Reading a nanobody interface on Elf1

A lone phenylalanine, set in a loop, was the most distinctive residue of a site that also took in a strand and a long helix. The target was transcription elongation factor Elf1 from Acidobacteriaceae, and the binder was a nanobody (VHH). Every structure and binding outcome here was computed, and nothing was measured.

Target sequence: MPIDYERMLQYKTPLRCPDCGEQTFQTDAVLLSPSNLVEAECTNCGHPLTEEEIASQVSSITLGALKDMLAQ

Starting nanobody: QVKLEESGGGSVQTGGSLRLTCAASGRTDSIYLMGWFRQAPGKEREFVSGINRNGVVTGYADSVKGRFTISRDNAKNTVDLQMNSLKPEDTAIYYCAALAVTLDGLYLVVYPYWGQGTQVTVSS

In silico complex, binder last:
């Protein structure tokens, strides 16, 4: 089955700082992936992202996407 | 890209057991959730069970709880569905599904992938 890119845009959410809520980070990573953003720092408050915090945001969007695909 | 291939389907009598396997290939490091759906003739596709990349089961449909068990083998990149105490109502095409997650800028983006399906038939 071909990927429906228009439907996939509904499953896009900003990665956010858990302390201040801003979507602004700095990192040395060359290739951006959820796993490569560990220790990236929020440019607003300095909070360094942990593996657990990134995994939590990933889990939330994947469960949300699954529920939306099953919507009654 | 991710590719999913199901195997293990077939015919069995009521009360029997089958084990389905979904093998993932390609960019499997991007997969965060895998699971099984099924579609019986004339009905809509329904969720059966899911499992995350850490091996934590995310759920079972009420109709299969206690009879079906989902498990994951990280070394083989496979997810299995053990189906026990099968009933005629379990007759369906079973589809493996995966949700991959990547970044587009600072946005988390989810990509769904589906297998081709495998037939399970449970006779009286």
């Amino acid at each position: 089955m071909p990927i429906d890119y228009e439907r996939m845009l509904q499953y896009k959410t900003p990665l956010r700082c858990p302390d201040c809520g801003e979507q602004t980070f700095q990192t040395d990573a060359v290739l951006l992936s959820p796993s490569n953003l560990v220790e990236a720092e929020c440019t607003n408050c300095g909070h360094p992202l942990t593996e657990e915090e990134i995994a939590s945001q990933v889990s939330s969007i994947t469960l949300g996407a699954l529920k939306d695909m099953l919507a009654q | 890209q991710v590719k999913l291939e199901e195997s293990g389907g077939g015919s069995v009598q009521t009360g029997g057991s089958l084990r389905l396997t979904c093998a993932a290939s390609g960019r499997t490091d991007s997969i965060y959730l895998m699971g099984w759906f099924r579609q019986a003739p004339g009905k809509e596709r329904e969720f059966v069970s899911g499992i995350n990349r850490n091996g934590v089961v995310t759920g079972y449909a009420d109709s299969v709880k206690g009879r079906f068990t989902i498990s994951r083998d990280n070394a083989k990149n496979t997810v299995d569905l053990q189906m026990n105490s099968l009933k005629p109502e379990d007759t369906a095409i079973y589809y493996c599904a995966a949700l991959a997650v990547t970044l587009d800028g600072l946005y988390l983006v989810v990509y769904p992938y589906w297998g081709q399906g495998t037939q399970v038939t449970v006779s009286s």

Numbering ran sequentially along each chain, not by an antibody scheme. Initially, the binder's CDR3 lay along the target's strand, with Leu106, Leu108 and Val110 forming backbone hydrogen bonds to target Leu15, Thr13 and Tyr11, respectively. Leu106 also touched that phenylalanine, Phe25, while CDR1 and framework residues met the long helix. Each candidate was built on the incumbent, the best design so far.

After L108G, the binder was predicted to hold the target far more loosely than the incumbent did. Binder Leu108 had reached from target Leu15 to Gln57, Val58 and Ile61 on the helix. With glycine, no reliable binding arrangement emerged. Removing a nonpolar anchor and loosening the backbone probably both mattered.

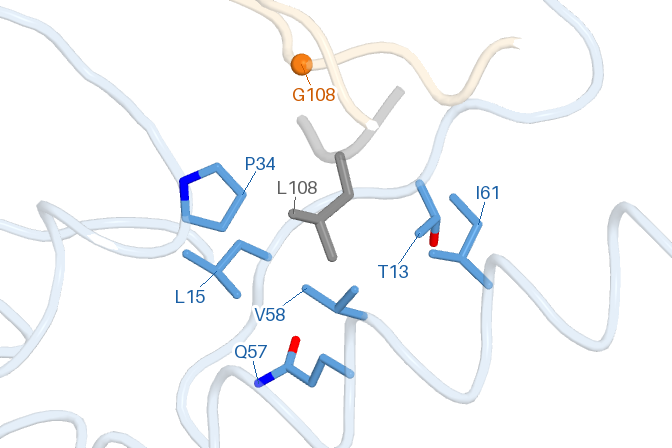
L108G laid onto the earlier design's pose, with the old side chain gray, the new residue orange, and target residues including Leu15, Val58 and Ile61 blue. The close-ups each come from a single predicted structure, whose polar contacts are dashed; the discussion ignores those that don't recur across predictions.

Where L106Y was made, predicted affinity climbed. Binder Tyr106 kept the contacts with target Leu15 and Phe25, extended to Gln26, Thr27, Leu31 and Leu37, and hydrogen-bonded to the Thr27 backbone. A broad ring with a polar tip apparently suited this loop better than leucine did. This candidate became the incumbent.

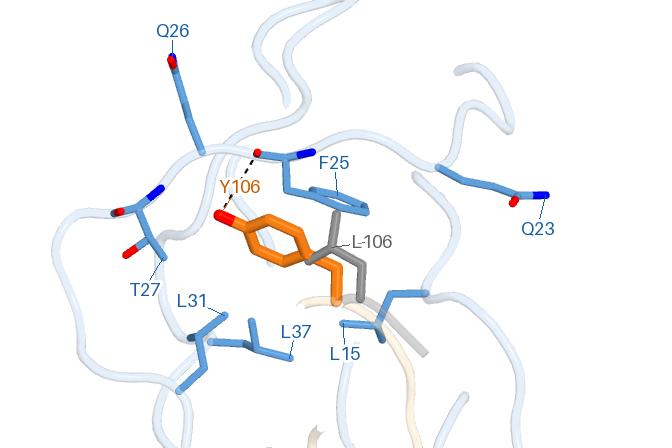
L106Y beside target Phe25, Thr27, Leu31 and Leu37.

The L103F and P112N variant's modelled affinity probably sank below the incumbent's. In CDR3, Phe103 traded target Leu31 and Ser33 for Ile54, while Asn112 added hydrogen bonds to target Met8 and Gln10. Binder Tyr106 stopped packing against target Thr27. The lost packing may have outweighed the new bonds, but neither replacement was tested alone.

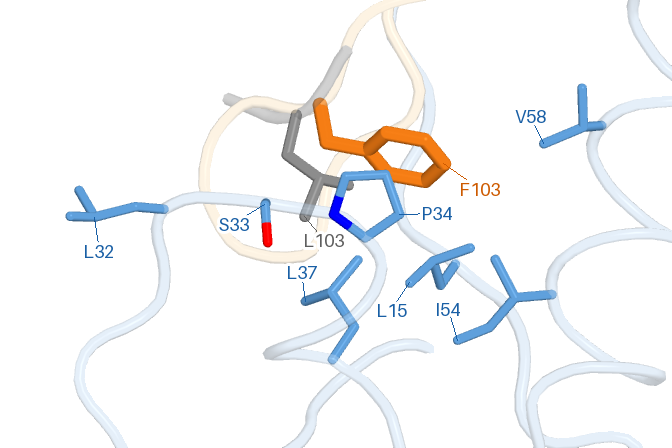
L103F beside target Pro34, Leu37 and Ile54.

The Y32H, Y106G and Y107W variant was predicted to be a far worse binder than the incumbent, and could not be placed reliably. Binder Tyr32 in CDR1 had touched target Val58, Tyr106 the target's Phe25 loop, and Tyr107 target Lys12 through Pro14. Three patches changed together, so blame could not be divided.

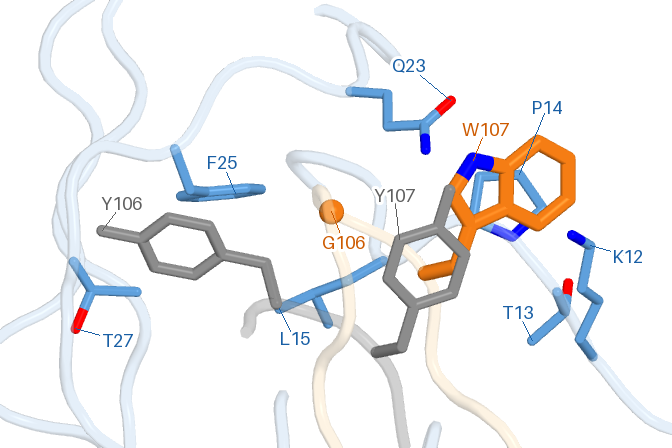
Y106G and Y107W beside target Lys12, Pro14 and Phe25.

After Y106V and Y107F, the computed grip was far looser than the incumbent's, again without a dependable structure. At binder position 106, valine lacked tyrosine's reach toward target Thr27, and at 107 phenylalanine dropped a hydroxyl from the ring beside target Lys12. Either could have contributed.

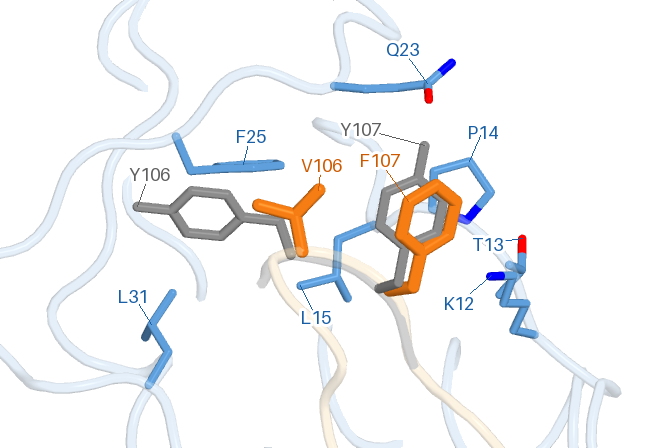
Y106V and Y107F beside target Lys12, Pro14 and Phe25.

Where Y106G was made alone, predicted affinity slipped. Binder Gly106 kept the backbone bond to target Leu15 but surrendered every side-chain contact, suggesting that the ring itself supplied grip. Since this complex still formed in the model, Y32H or Y107W had probably added to the earlier triple replacement's loss.

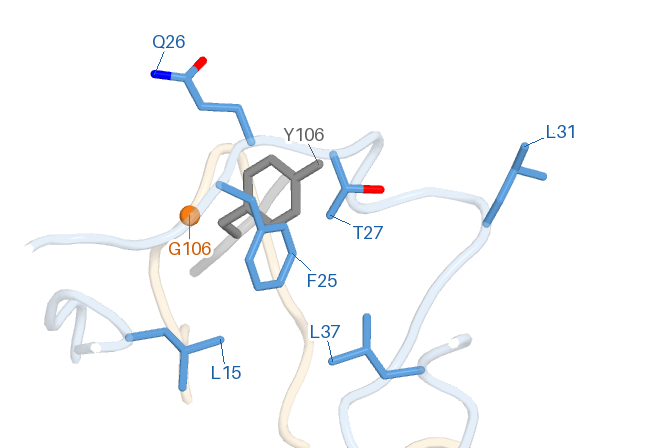
Y106G beside target Leu15, Phe25 and Thr27.

The Y32I, L99R and P112V variant's expected affinity probably fell far below the incumbent's, and no trustworthy placement was found. Binder Tyr32 had touched target Val58, while Leu99 and Pro112 lay farther along the same helix. Charged arginine beside nonpolar target Leu66 was a plausible cause, though not an isolated one.

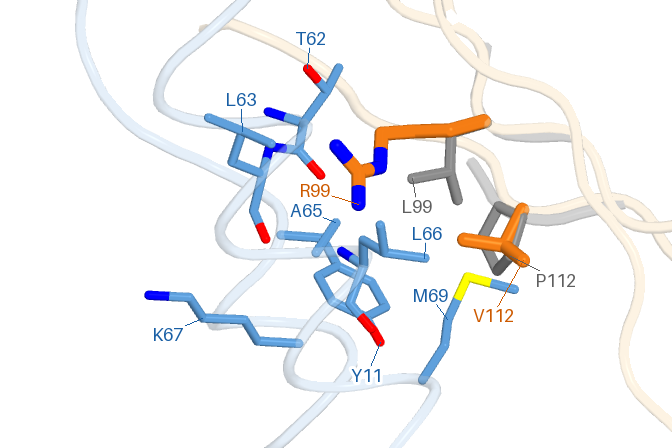
L99R and P112V laid onto the earlier design's pose, beside target Thr62, Leu66 and Met69.

The N52Y, P112A and Y113M variant was modelled as a better binder than the incumbent. Binder Ala112 kept its contact with target Met69 and gained a backbone bond to Leu9. Unlike proline, alanine has an amide hydrogen, which may have let the strand pairing lengthen. Binder Met113 found target Met8, whereas Tyr113 had lacked a steady partner, as did CDR2 position 52 both before and after. All three replacements were carried forward, sharing the credit.

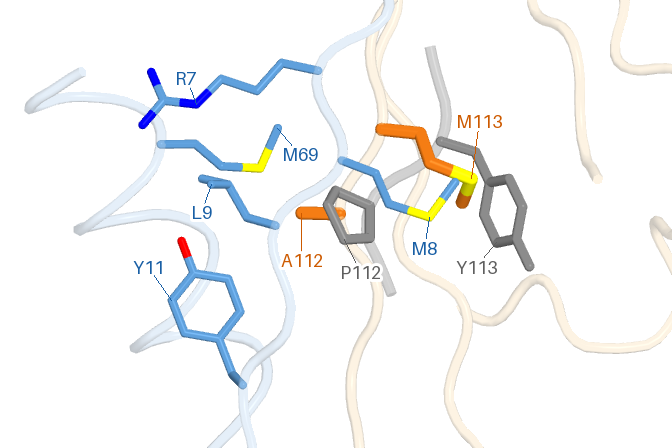
P112A and Y113M beside target Met8, Leu9 and Met69.

After L103Q and Y106S, the binder was expected to hold on far more loosely than the incumbent. Binder Gln103 gained a hydrogen bond to the backbone of target Thr27 but left Ser33, Pro34 and Leu37. Binder Ser106 kept only its backbone bond. These polar side chains seemed poor substitutes for the lost packing.

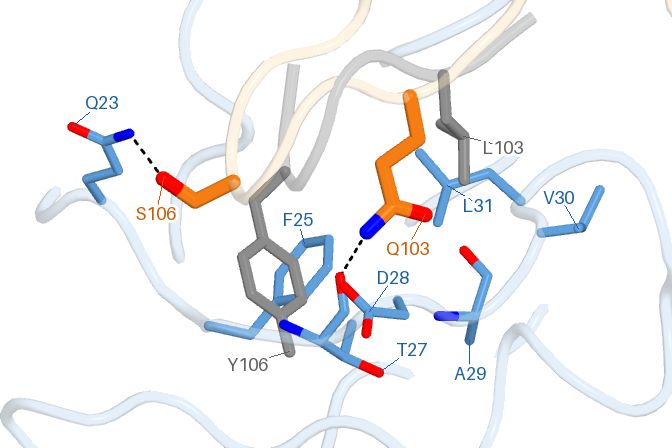
L103Q and Y106S beside target Phe25, Thr27 and Leu31.

Where L99F was made, computed affinity rose. Near the start of CDR3, Leu99 had been touching only target Thr62 and Leu66, whereas Phe99 also covered Ala65 and Met69. The larger ring probably fitted this mostly nonpolar helix face more fully, even though binder Ala112 lost target Met69. The replacement was kept.

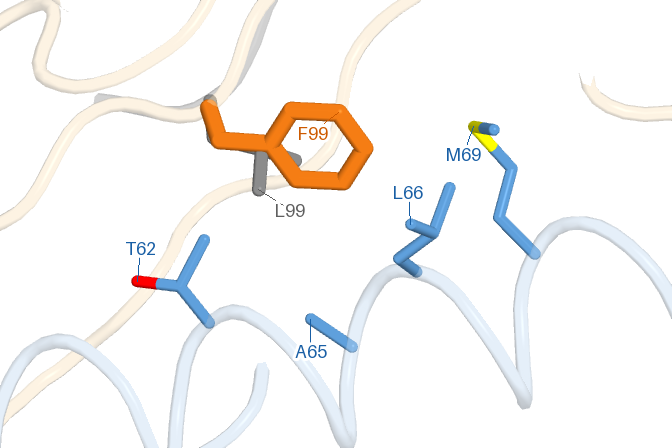
L99F beside target Thr62, Ala65, Leu66 and Met69.

The L103V and Y111S variant's predicted affinity probably rose above the incumbent's. Binder Val103 retained leucine's partners and added target Leu32. Binder Ser111 exchanged tyrosine's packing against target Met8 and Gln10 for a hydrogen bond to Gln10. A snugger nonpolar fit, the new bond, or both might have helped, and the pair entered the incumbent.

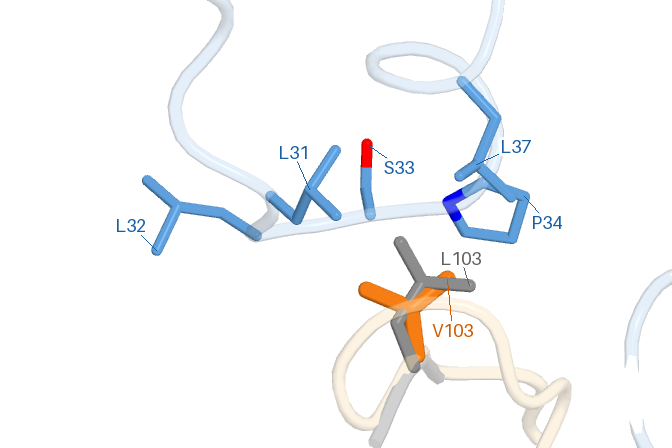
L103V beside target Leu31, Leu32, Pro34 and Leu37.

The G105Q and A112S variant was computed to be a far worse binder than the incumbent. CDR3 position 105 only grazed target Leu31 and Leu37 before and after, and binder Ser112 kept the backbone bond to target Leu9. Elsewhere there were gains as well as losses, so the contacts did not explain so large a drop.

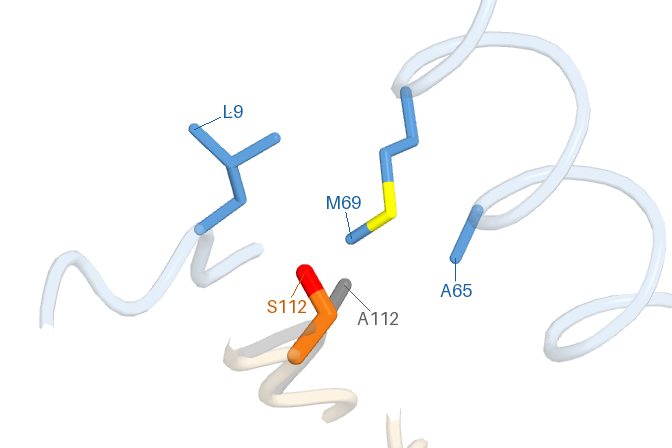
A112S beside target Leu9, Ala65 and Met69.

After Y106G on this newer incumbent, the predicted hold was far looser. The backbone of binder Gly106 kept its bond to target Leu15 and added others to Gln23 and Gln26, but the ring's packing and the bond to target Thr27 vanished. The extra backbone bonds apparently could not replace the side chain.

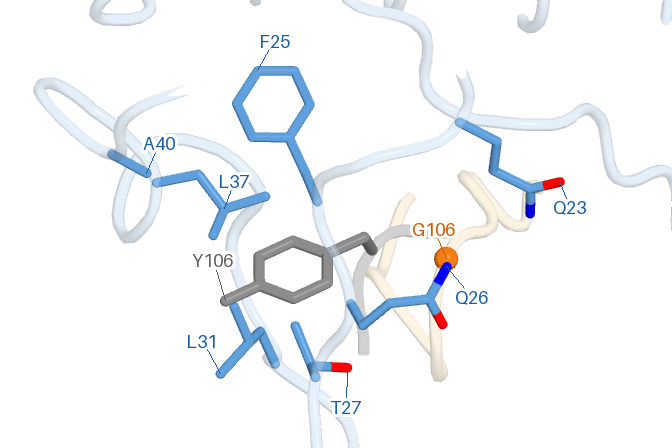
Y106G beside target Gln23, Phe25, Gln26 and Thr27.

Where Y106L, Y107S and V110P were made, modelled affinity fell steeply. Binder Leu106 packed only against target Thr24 and Phe25, and binder Ser107 let go of target Thr13 and Pro14. Binder Pro110, lacking an amide hydrogen, lost the backbone bond to target Tyr11. The nanobody also shifted, perhaps because several neighboring supports weakened together.

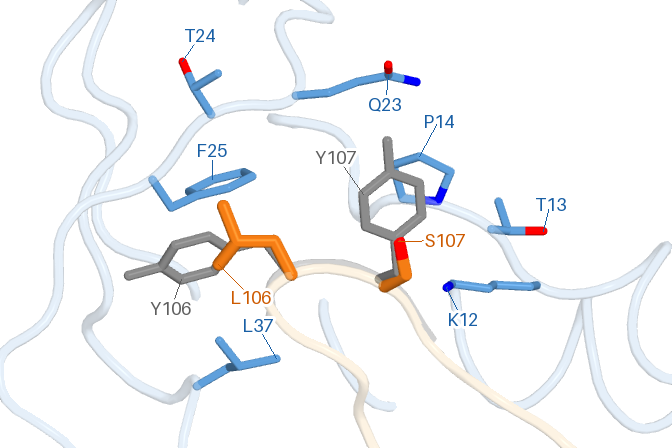
Y106L and Y107S beside target Lys12, Pro14, Thr24 and Phe25.

The F99L and V109T variant's computed affinity probably sank far below the incumbent's. Binder Leu99 gave up target Ala65 and Met69, while binder Thr109 kept target Gln10 but lost Lys12. Undoing the favorable phenylalanine likely explained part of the fall, with threonine's share unknown.

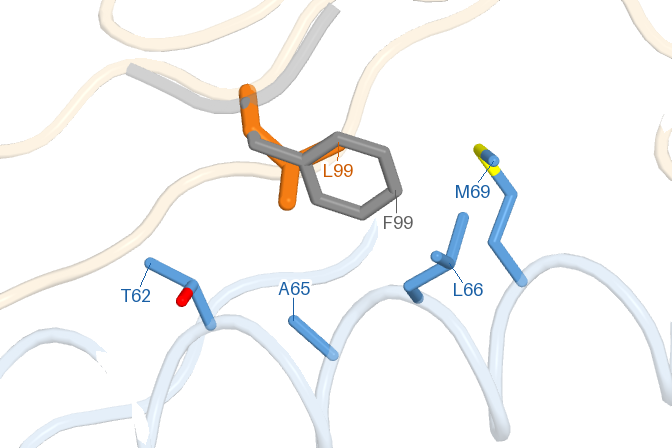
F99L beside target Thr62, Ala65, Leu66 and Met69.

The L33M, Y106F and V110P variant was predicted to be a much poorer binder than the incumbent. Met33 in CDR1 added target Leu66. Binder Phe106 preserved the ring's packing but had no hydroxyl to bond with target Thr27, and binder Pro110 lost both the bond to target Tyr11 and the contact with Ala65. The missing hydrogen bonds were plausible causes, though their costs could not be separated.

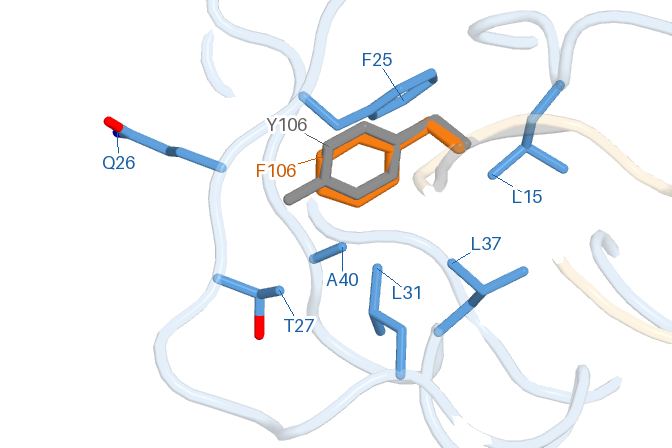
Y106F beside target Phe25, Thr27, Leu31 and Leu37.

After F99L, D104L and Y107W, the modelled binder held on far less tightly than the incumbent. Binder Leu99 lost target Met69, and replacing binder Asp104 erased a salt bridge to target Lys12. Binder Trp107 kept tyrosine's partners. Lost charge pairing and reduced helix coverage may both have contributed.

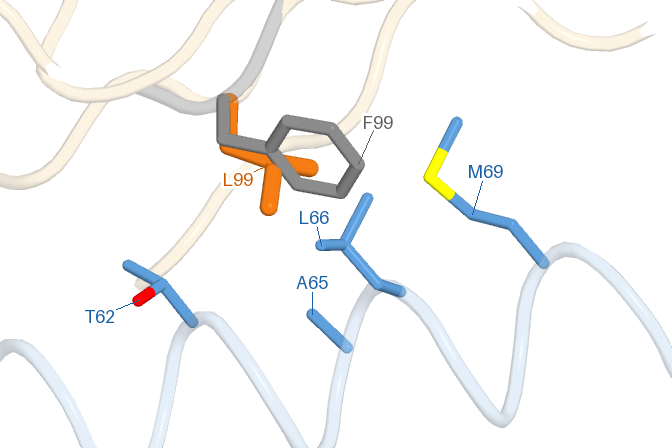
F99L with target helix residues Thr62, Ala65, Leu66 and Met69.

Where V110Y was made, predicted affinity dropped sharply. Binder Tyr110 still bonded to the backbone of target Tyr11 and touched Tyr11 and Ile61, but lost Ala65. Binder Trp114 also lost a hydrogen bond to target Arg7. The space between strand and helix probably accommodated compact valine better than a bulky ring.

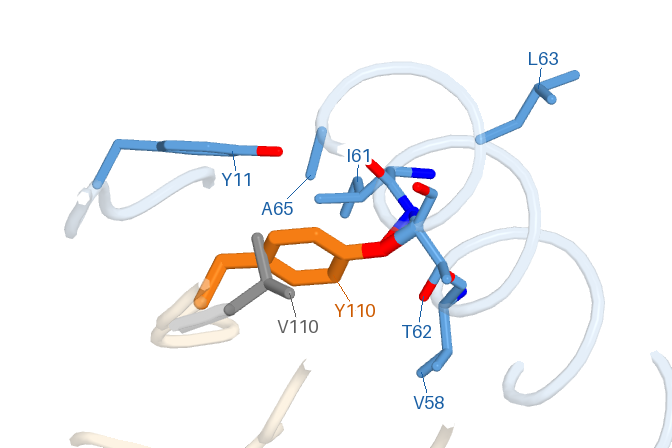
V110Y beside target Tyr11, Ile61 and Ala65.

The best design overall carried N52Y, L99F, L103V, L106Y, Y111S, P112A and Y113M. It was predicted to bind far better than the starting nanobody, and its interface was modelled with confidence.

Final nanobody: QVKLEESGGGSVQTGGSLRLTCAASGRTDSIYLMGWFRQAPGKEREFVSGIYRNGVVTGYADSVKGRFTISRDNAKNTVDLQMNSLKPEDTAIYYCAAFAVTVDGYYLVVSAMWGQGTQVTVSS

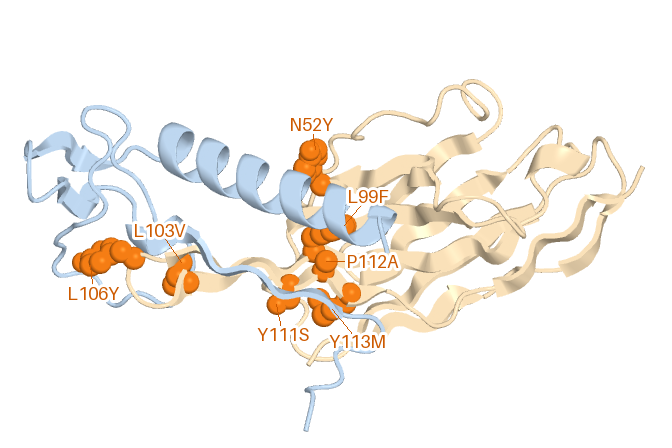
The whole final complex, with the target pale blue, the binder pale orange, and side chains that differ from the start as orange spheres.

Taken together, the predictions favored a CDR3 paired with the target's backbone through binder positions 106, 108, 110, 112 and 114. Single replacements gave the clearest side-chain preferences: tyrosine at 106 for the target's Phe25 loop, phenylalanine at 99 for its long helix, and leucine at 108 with compact valine at 110 between strand and helix. Grouped replacements supported, less certainly, a small nonpolar residue at 103, aspartate at 104 opposite target Lys12, tyrosine at 107, and serine, alanine and methionine at 111 through 113.

The predictions disfavored glycine at binder positions 106 and 108 and a bulky ring at 110. They also cautioned, from combinations only, against proline at 110, arginine at 99, glutamine or phenylalanine at 103, and G105Q together with A112S. The favored binder kept its backbone pairing intact while covering the nonpolar surfaces of both loop and helix.